The feature that stands out on this target is a phenylalanine in an exposed loop, with more greasy side chains on either side of it and a scatter of polar and charged groups around the edge. The target is FliW, a flagellar assembly factor from the bacterium Desulfitibacter, and the binder is a 68-residue three-helix miniprotein. Nothing below was measured at the bench: the structures and the effects on binding are all computed, and whether any of these designs really binds is unknown.

Target: MILKTLRFGEIDIKEDDILQFPQGLFAFEEHKKYILVPVNDNPFFRWLQCVDEPKISFLLIDPFVIRENYYVELDDSLKEELGISKQEDVVVYTIVTLPEGDFQKSSTNLLAPLVINLSGKKAKQVLLDETRGQVKEPLFPSQDNRKVSGG
Starting binder: QAELDERFIEIAEDLLLRNFPEAFGFDPGMSEAEKRARIRRFLREYARRGGRRQTVEEFVADIREIAR

Folding the sequences together gives this model.
């Protein structure tokens, strides 16, 4: 099928690739259908495109590239809700914020990841305990600060 | 769009350099430019192989395999 998008123009998608977010995303709860769009030659970023609203898209990042010990616990309730049978079918992304389009100020919300069952095509944005990360975790240290390790 | 894709690659380089330097096995004398060039080769090869998000441990192992 042909999907109209503000960011990508018209793209040809398969209905089987549509992800269902039964509760939507925080602040966008009425929008429940999304597709993942790859970023060229980049294994860590994806776009999440709303199926029903061409103007709604979200930049996603693989949070493990930011924090190698980052994890989301999949309890039995979440597994049942998302139809998860194999943990290997699950991917986790976090939403990137670009204030005023400025990549130097970009951040990602490590407390509210998206948990996606790729095989079952169901997904949910979950809220983690605030000790697990920051709402605005910087992606880009400033060029003056890139040599300063946070480790 | 091409400029945007380049910015995303630069972000990925910065993140990997900052958060997975040991996985890349950089020599102590390598310049930042040399480190970034190695990381960029990894990014393109990993994406070409259809890099999959399974576990952090498998991702780190992929870094070590590809960026040797």
């Amino acid at each position: 099928m042909i999907l109209k998008t503000l960011r990508f123009g018209e793209i040809d998608i398969k209905e089987d690739d549509i992800l269902q977010f039964p509760q939507g995303l925080f602040a966008f709860e009425e929008h429940k259908k999304y597709i993942l769009v790859p970023v060229n030659d980049n294994p860590f970023f994806r776009w999440l495109q709303c199926v029903d609203e061409p103007k709604i898209s979200f930049l996603l990042i693989d949070p493990f590239v930011i924090r190698e010990n980052y994890y989301v616990e999949l309890d039995d309730s979440l597994k049942e809700e998302l139809g998860i049978s194999k943990q290997e079918d699950v991917v986790v992304y976090t939403i990137v914020t670009l204030p005023e389009g400025d990549f130097q100020k970009s951040s990602t919300n490590l407390l509210a990841p998206l948990v996606i069952n790729l095989s079952g095509k169901k997904a949910k944005q979950v809220l983690l305990d605030e000790t697990r990360g920051q709402v605005k975790e910087p992606l880009f240290p400033s060029q003056d600060n890139r040599k300063v390790s946070g480790g | 769009q091409a400029e945007l894709d380049e910015r995303f690659i630069e972000i990925a380089e910065d993140l990997l350099l900052r958060n997975f330097p040991e996985a890349f096995g950089f020599d102590p004398g390598m310049s930042e430019a040399e480190k970034r060039a190695r990381i960029r080769r990894f990014l393109r090869e990993y994406a070409r192989r259809g890099g999959r998000r399974q576990t952090v441990e498998e991702f780190v192992a992929d870094i070590r395999e590809i960026a040797r």

That phenylalanine is the target's Phe44. In the starting model, the binder's Leu16, Leu43, Tyr46 and Phe59 all rested against it. The binder's first helix also ran across a second greasy area, made of the target's Phe45, Trp47, Leu59, Phe103 and Phe140. Each round below changed several residues at once and was compared with the working design of the moment.

Round one was p.Ile11Phe/p.Arg53Phe. Ile11, on the first helix, packed against the target's Phe45, Phe103 and Phe140, while Arg53, in a loop, only grazed the target's Asp62. For this variant, the predicted binding affinity declined, so the starting design stayed in place. The model gave no trustworthy placement for either new side chain. Phenylalanine is bulkier than isoleucine, so crowding at position 11 is one possible reason.

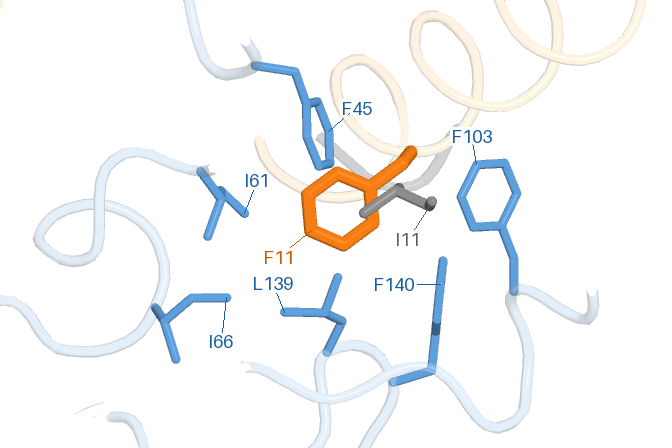
p.Ile11Phe, with the old side chain in gray, the new one in orange and the target's Phe45, Ile61, Ile66, Phe103, Leu139 and Phe140 in blue. The close-ups each come from a single predicted structure, whose polar contacts are dashed; some don't hold up in repeat predictions, and the text doesn't count them.

Round two was p.Leu15Ser/p.Leu43Asn. Leu15 on the first helix sat on the target's Val65 and Ile66, and Leu43 on the second helix covered the target's Pro43 and Phe44. As a result of the two changes, predicted affinity decreased, and the starting design was kept again. No reliable pose came back for the variant. Both changes put a polar group where a greasy one had faced greasy neighbours, which probably cost binding.

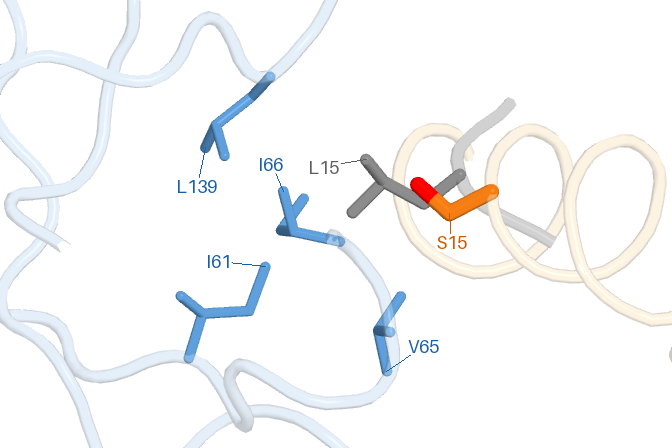
p.Leu15Ser beside the target's Ile61, Val65, Ile66 and Leu139.

Round three was p.Phe8Leu/p.Leu43Ile. Phe8, on the first helix, packed on the target's Val39, Phe45, Trp47, Leu59 and Phe103, and its backbone hydrogen-bonded to the target's Asn42. Leu43 was still on Pro43 and Phe44. Relative to the starting design, the predicted affinity was raised by a large margin, and this became the working design. Leu8 kept Val39, Phe45, Leu59 and the backbone bond, Ile43 kept Phe44, and the binder's Leu4 picked up the target's Trp47. The contact list is no longer than before, so it doesn't explain a gain of that size, and the two changes can't be separated.

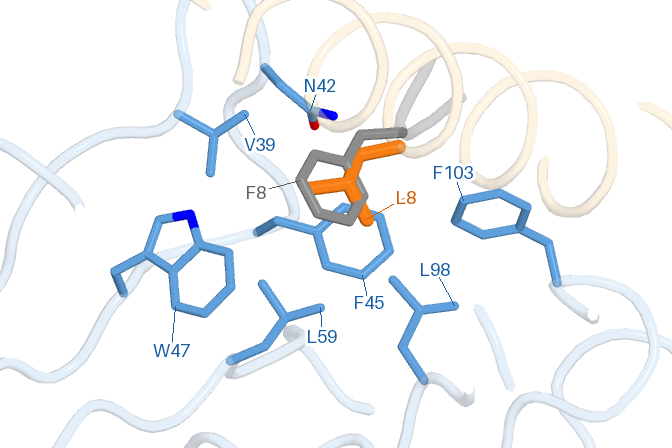
p.Phe8Leu with the target's Val39, Asn42, Phe45, Trp47, Leu59, Leu98 and Phe103.

Round four was p.Asp5Ser/p.Ile43Glu. Asp5 on the first helix hydrogen-bonded to the target's Asn40, and Ile43 packed on the target's Phe44. With both changes made, the binder was predicted to grip the target far more loosely than the working design did, so neither was kept. Neither new residue was placed with any confidence. A charged glutamate is a poor partner for an aromatic ring like Phe44, which may be part of the loss.

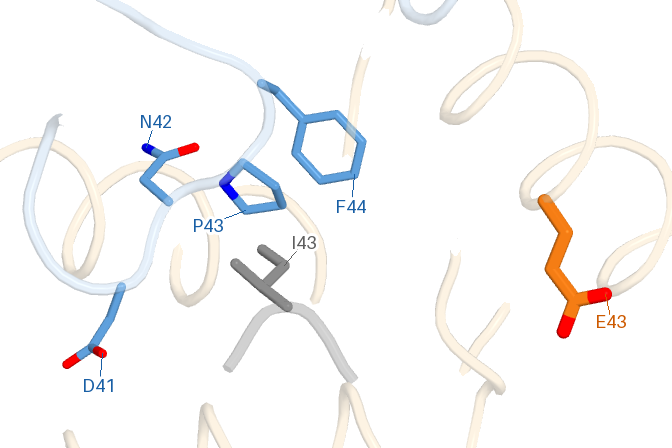
p.Ile43Glu, the variant laid onto the earlier design's pose, near the target's Asp41, Asn42, Pro43 and Phe44.

Round five was p.Leu4Ile/p.Leu15Phe/p.Leu16Ala/p.Phe59Trp. Leu4 packed on the target's Trp47 and Phe103, Leu15 on Ile66, Leu16 on Phe44, and Phe59, from the third helix, on Phe44 and Phe64. Predicted binding outlook: strongly negative, and the working design stood. The model couldn't settle on a pose. Four sizes changed at once in a packed surface, so a general misfit seems likely, but no single change can be blamed.

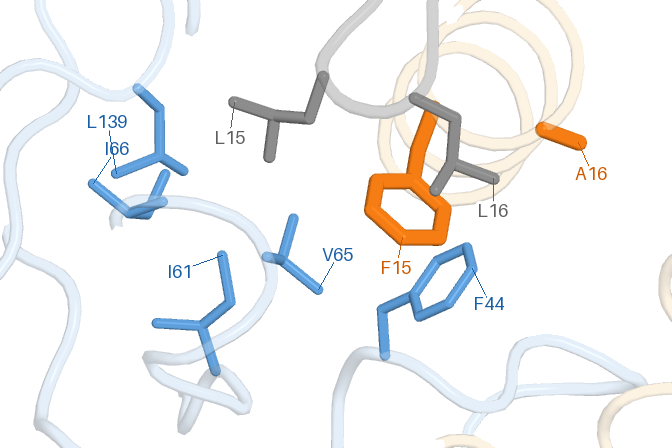
p.Leu15Phe and p.Leu16Ala with the target's Phe44, Ile61, Val65, Ile66 and Leu139.

Round six was p.Leu8Thr/p.Ala47Trp. Leu8 touched the target's Val39, Phe45 and Leu59, with its backbone bonded to Asn42, and Ala47 on the second helix nestled against the target's Asp41 and Pro43. For this variant, the predicted affinity declined sharply, and both changes were dropped. Neither residue had a dependable position afterwards. Threonine is more polar than leucine and so suits that greasy pocket less well, though the bulky Trp47 may have hurt too.

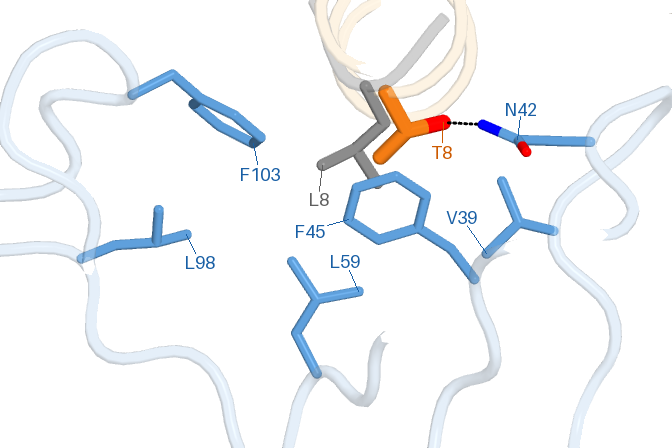
p.Leu8Thr with the target's Val39, Asn42, Phe45, Leu59, Leu98 and Phe103.

Round seven was p.Leu16Ala/p.Arg53Leu. Leu16 packed on the target's Phe44. Arg53 now formed a salt bridge with the target's Asp62 and lay against Phe64. As a result of these changes, predicted affinity fell a long way, and the working design carried on. Ala16 still reached Phe44, and Leu53 packed on Phe44, Asp62 and Val65, but the binder's Ile43 and Tyr46 both came away from Phe44. Leucine has no charge to pair with Asp62, which may account for some of the drop.

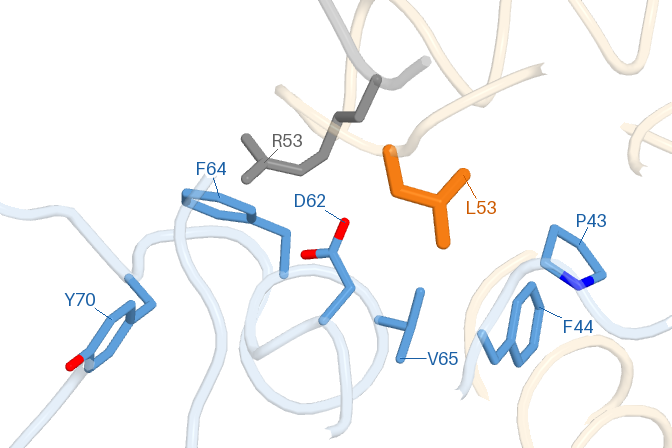
p.Arg53Leu with the target's Pro43, Phe44, Asp62, Phe64, Val65 and Tyr70.

Round eight was p.Ile9Arg/p.Leu15Val. Ile9 on the first helix only brushed the target's Asn42, and Leu15 packed on the target's Ile66. Relative to the working design, the predicted affinity was lowered, and neither change was adopted. Arg9 still did little more than brush Asn42, and Val15 touched both Val65 and Ile66. Elsewhere, the binder's Arg53 lost its salt bridge with Asp62, and that lost charge pairing is the likeliest reason the contacts offer.

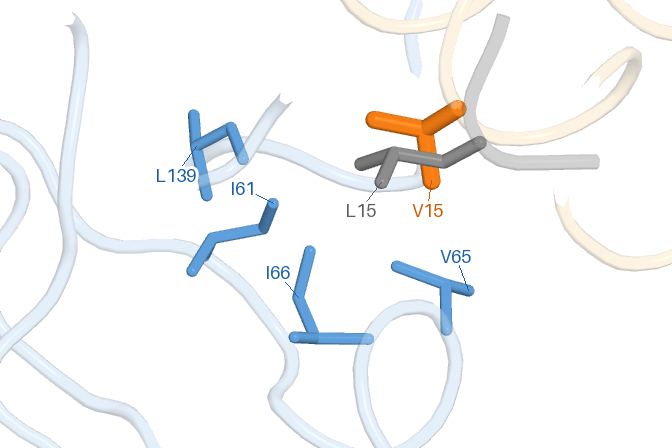
p.Leu15Val beside the target's Ile61, Val65, Ile66 and Leu139.

Round nine was p.Leu4Phe/p.Asp14Phe. Leu4 packed on the target's Trp47 and Phe103, and Asp14, further along the same helix, lay against the target's Phe140. With both in place, the binder was predicted to grip the target more tightly than the working design did, and the pair became the new working design. Phe4 reached Trp47, Leu59, Leu98 and Phe103, and Phe14 covered Phe140 and Pro141. Larger aromatic side chains on a greasy surface probably helped, though the two weren't tested apart.

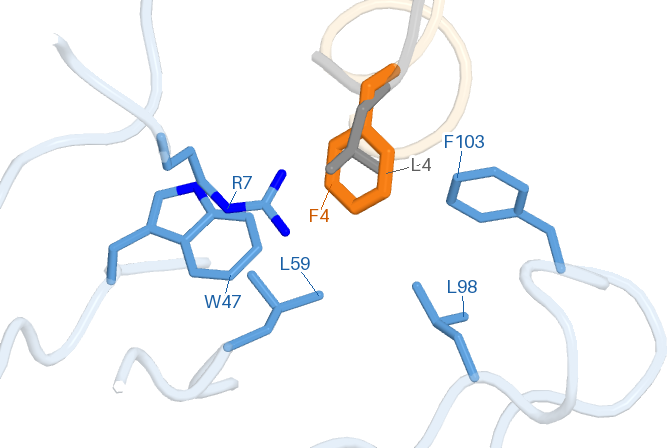
p.Leu4Phe with the target's Arg7, Trp47, Leu59, Leu98 and Phe103.

Round ten was p.Leu8Trp/p.Glu32Tyr. Leu8 still held Val39, Phe45, Leu59 and the backbone bond to Asn42 on the target, while Glu32 on the second helix had no lasting contact. Predicted binding outlook: strongly negative, so the working design was unchanged. The variant had no pose worth trusting. Tryptophan is much larger than leucine and may simply not fit there.

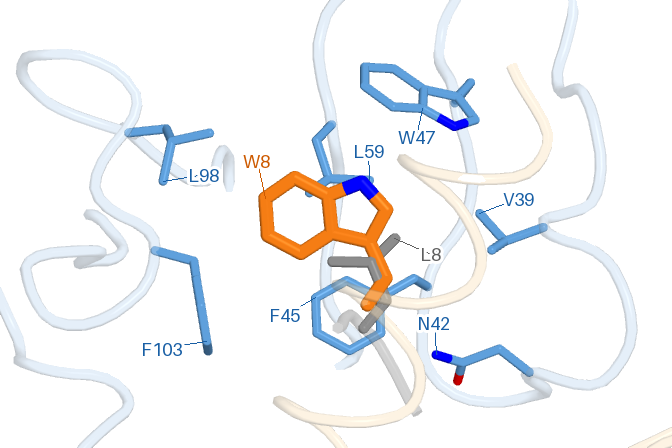
p.Leu8Trp with the target's Val39, Asn42, Phe45, Trp47, Leu59, Leu98 and Phe103.

Round eleven was p.Leu8Val/p.Ile11Ser/p.Phe20Trp/p.Glu32Arg. Leu8 had the same contacts as before, Ile11 packed on the target's Phe45, Leu139 and Phe140, Phe20 (just past the first helix) sat on Phe64, and Glu32 touched nothing steadily. For this variant, the predicted affinity declined heavily, and none of it was kept. All four positions were left without a clear placement. Polar Ser11 among greasy target residues is a plausible contributor, but the round can't single it out.

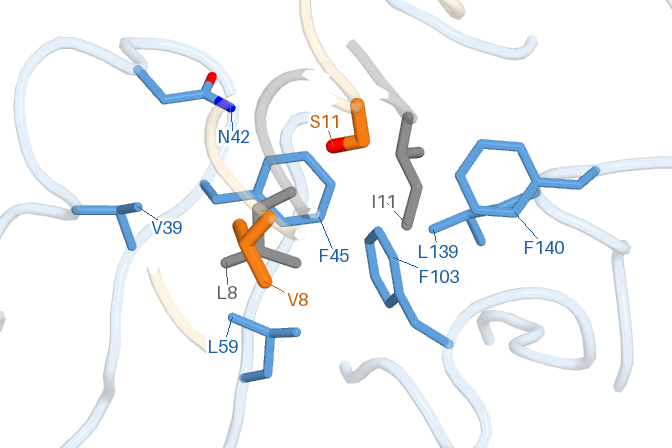
p.Leu8Val and p.Ile11Ser with the target's Val39, Asn42, Phe45, Leu59, Phe103, Leu139 and Phe140.

Round twelve was p.Phe14Trp/p.Phe59Tyr. Phe14 packed on the target's Phe140 and Pro141, and Phe59 on Phe44 and Phe64. As a result, predicted affinity decreased, and the working design held its place. Trp14 kept both of its contacts. Tyr59 kept its own and added a hydrogen bond to the target's Asp62, but the binder's Arg53 lost its salt bridge with that same Asp62. The new bond may not have made up for the lost charge pair.

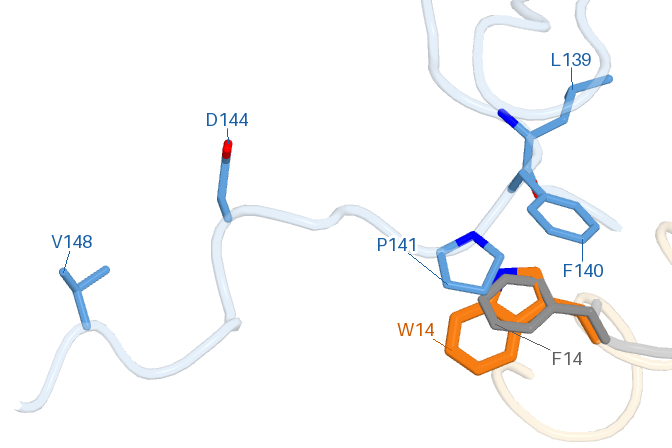
p.Phe14Trp with the target's Leu139, Phe140, Pro141, Asp144 and Val148.

Round thirteen was p.Ile9Ser/p.Gln54Val/p.Thr55Ser/p.Val56Ser. Ile9 and Gln54 only skimmed the target's Asn42 and Glu88, Thr55 had no steady contact, and Val56, at the start of the third helix, packed on Phe64 and Glu68. Relative to the working design, the predicted affinity was raised, and all four changes were carried forward. Val54 now packed on the target's Gln87, Val90 and Val92 and paired backbone to backbone with Val72. Ser55 touched Tyr71. Ser56 hydrogen-bonded through its side chain to the backbone of Arg67, Asn69 and Tyr70, and its own backbone paired with Tyr70. A small polar serine suits exposed backbone, which probably helped, but the four share the credit.

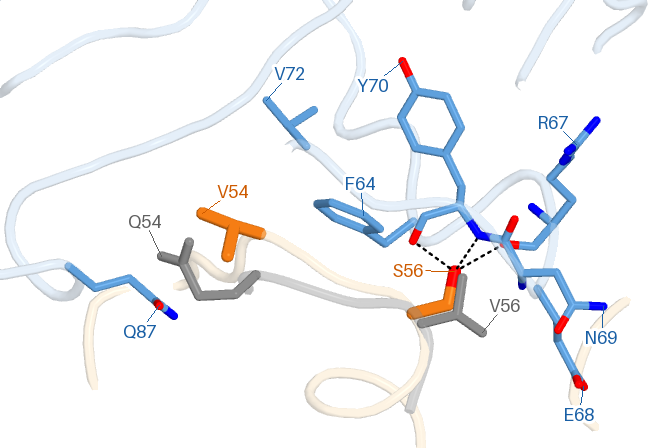
p.Val56Ser and p.Gln54Val, the old binder laid onto the new pose, with the target's Phe64, Arg67, Glu68, Asn69, Tyr70, Val72 and Gln87.

Round fourteen was p.Gln1Tyr/p.Asn19Leu. Gln1 rested on the target's Arg7 and Phe8, and the side chain of Asn19, near the end of the first helix, hydrogen-bonded to the backbone of Val65 and Ile66. With both changes, the binder was predicted to hold the target far more loosely than the working design did, and they were set aside. Tyr1 hardly met Arg7, and Leu19 only packed on Ile66. Leucine's side chain can't hydrogen-bond, a likely part of the loss.

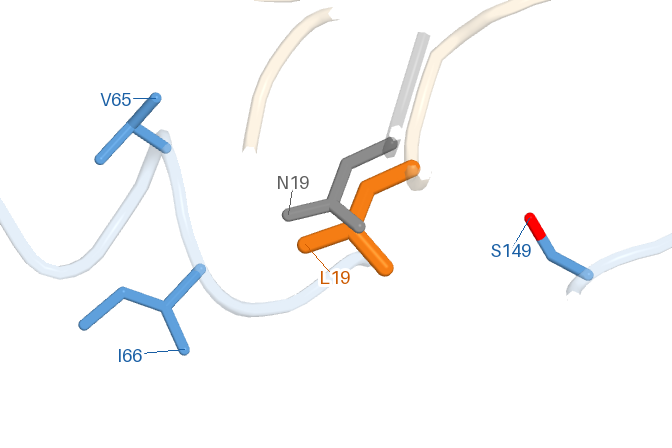
p.Asn19Leu with the target's Val65, Ile66 and Ser149.

Round fifteen was p.Phe20Tyr/p.Phe59Glu. Phe20 packed on the target's Val65, and Phe59 on Phe44, Phe64 and Val65. Predicted binding outlook: strongly negative, and the working design remained. Tyr20 actually gained a hydrogen bond to the backbone of Phe64, but Glu59 had no steady contact left. A charged side chain is badly matched to that greasy cluster, so position 59 looks the likelier source of trouble.

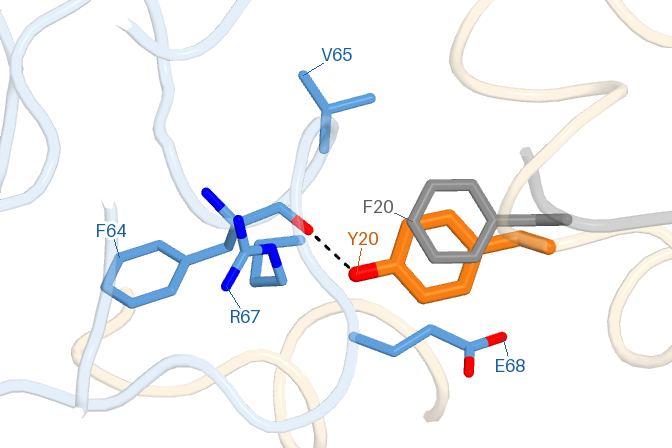
p.Phe20Tyr with the target's Phe64, Val65, Arg67 and Glu68.

Round sixteen was p.Arg7Trp/p.Gly51Ile. Arg7 on the first helix packed on the target's Phe103, and Gly51, in a loop, came just within reach of Pro43 and Asp62. For this variant, the predicted affinity declined, and the working design was retained. Trp7 stayed on Phe103 and Ile51 touched nothing steadily, while the binder's Ala12 lost Phe44 and its Leu15 lost Val65. Swapping glycine for a bulkier residue may have shifted the loop, though the contacts don't settle it.

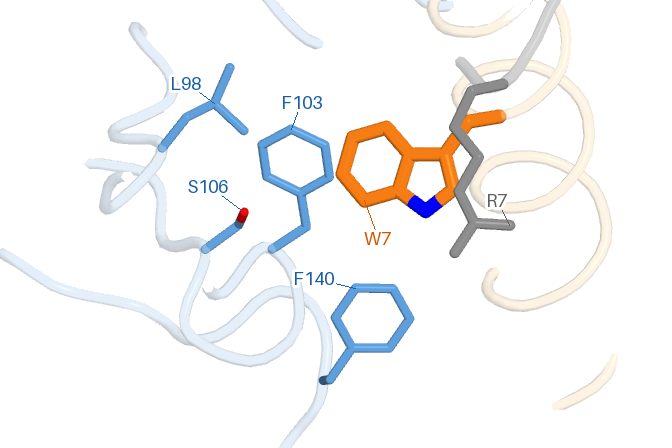
p.Arg7Trp with the target's Leu98, Phe103, Ser106 and Phe140.

Round seventeen was p.Phe4Trp/p.Leu16Asp. Phe4 packed on the target's Trp47, Leu98 and Phe103, and Leu16 on Phe44 and Val65. As a result of the two changes, predicted affinity dropped a long way, and neither was kept. The variant had no believable pose. A negative charge facing Phe44 and Val65 is a reasonable suspect, and Trp4 can't be judged separately.

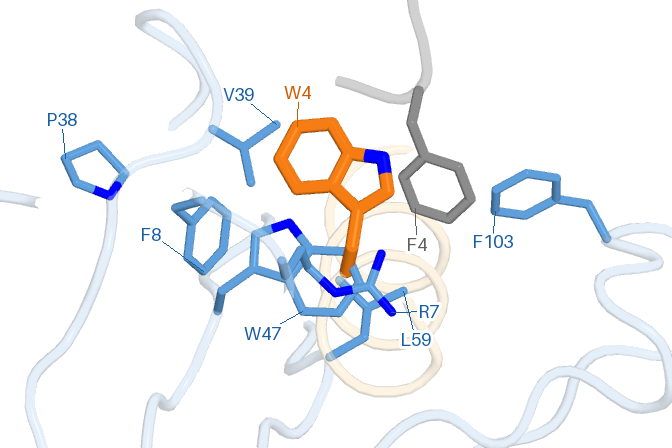
p.Phe4Trp, the variant laid onto the earlier design's pose, with the target's Arg7, Phe8, Pro38, Val39, Trp47, Leu59 and Phe103.

Round eighteen was p.Gln1Asp/p.Ser56Phe. Gln1 rested on the target's Arg7 and Phe8, and Ser56 made the side-chain and backbone hydrogen bonds described in round thirteen. Relative to the working design, the predicted affinity was lowered by a large margin. Asp1 had no steady contact. Phe56 packed on Arg67, Glu68 and Asn69 and kept the backbone pairing with Tyr70, but its side chain can't form the hydrogen bonds that serine made, which probably mattered.

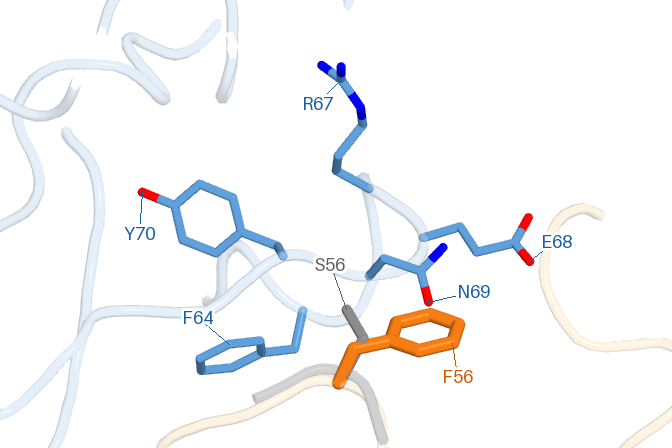
p.Ser56Phe with the target's Phe64, Arg67, Glu68, Asn69 and Tyr70.

The best design overall was therefore the one from round thirteen, predicted to bind far more tightly than the start.

Best binder: QAEFDERLSEIAEFLLLRNFPEAFGFDPGMSEAEKRARIRRFIREYARRGGRRVSSEEFVADIREIAR

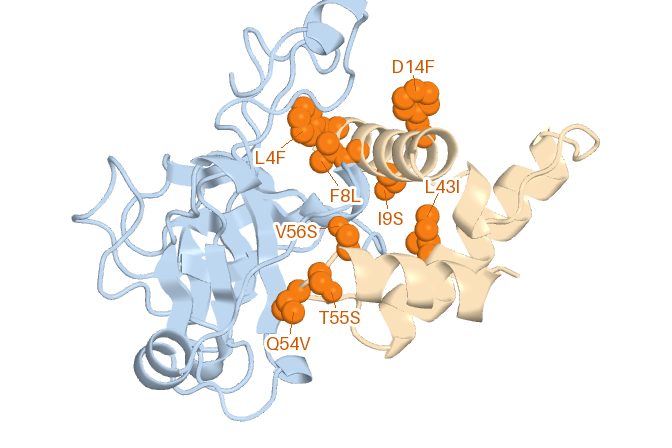
The whole final complex, target in pale blue and binder in pale orange, with the side chains that differ from the start as orange spheres.

So what does this target seem to want? Every round mixed changes, so treat these as what the predictions favor, not as proven rules for single residues. The first helix carries most of the interface and needs greasy side chains of the right size. Phenylalanine is favored at 4 and 14, and leucine at 8, where phenylalanine, threonine, tryptophan and valine all sat in the weaker design of their comparison. Isoleucine at 11 and leucine at 15 and 16 also outlasted every replacement tried. Around the target's Phe44, keep isoleucine at 43 and phenylalanine at 59. At the edge, where the target offers backbone, hydrogen-bonding side chains look better: asparagine at 19 and serine at 56, with valine at 54 facing the target's Val90 and Val92. Arginine at 53 also survived both replacements, but its salt bridge isn't among the final design's contacts, so its role is less certain. What to avoid is charged or polar groups against the greasy patches, oversized side chains at position 8, and greasy replacements at 19 and 56 that give up hydrogen bonds.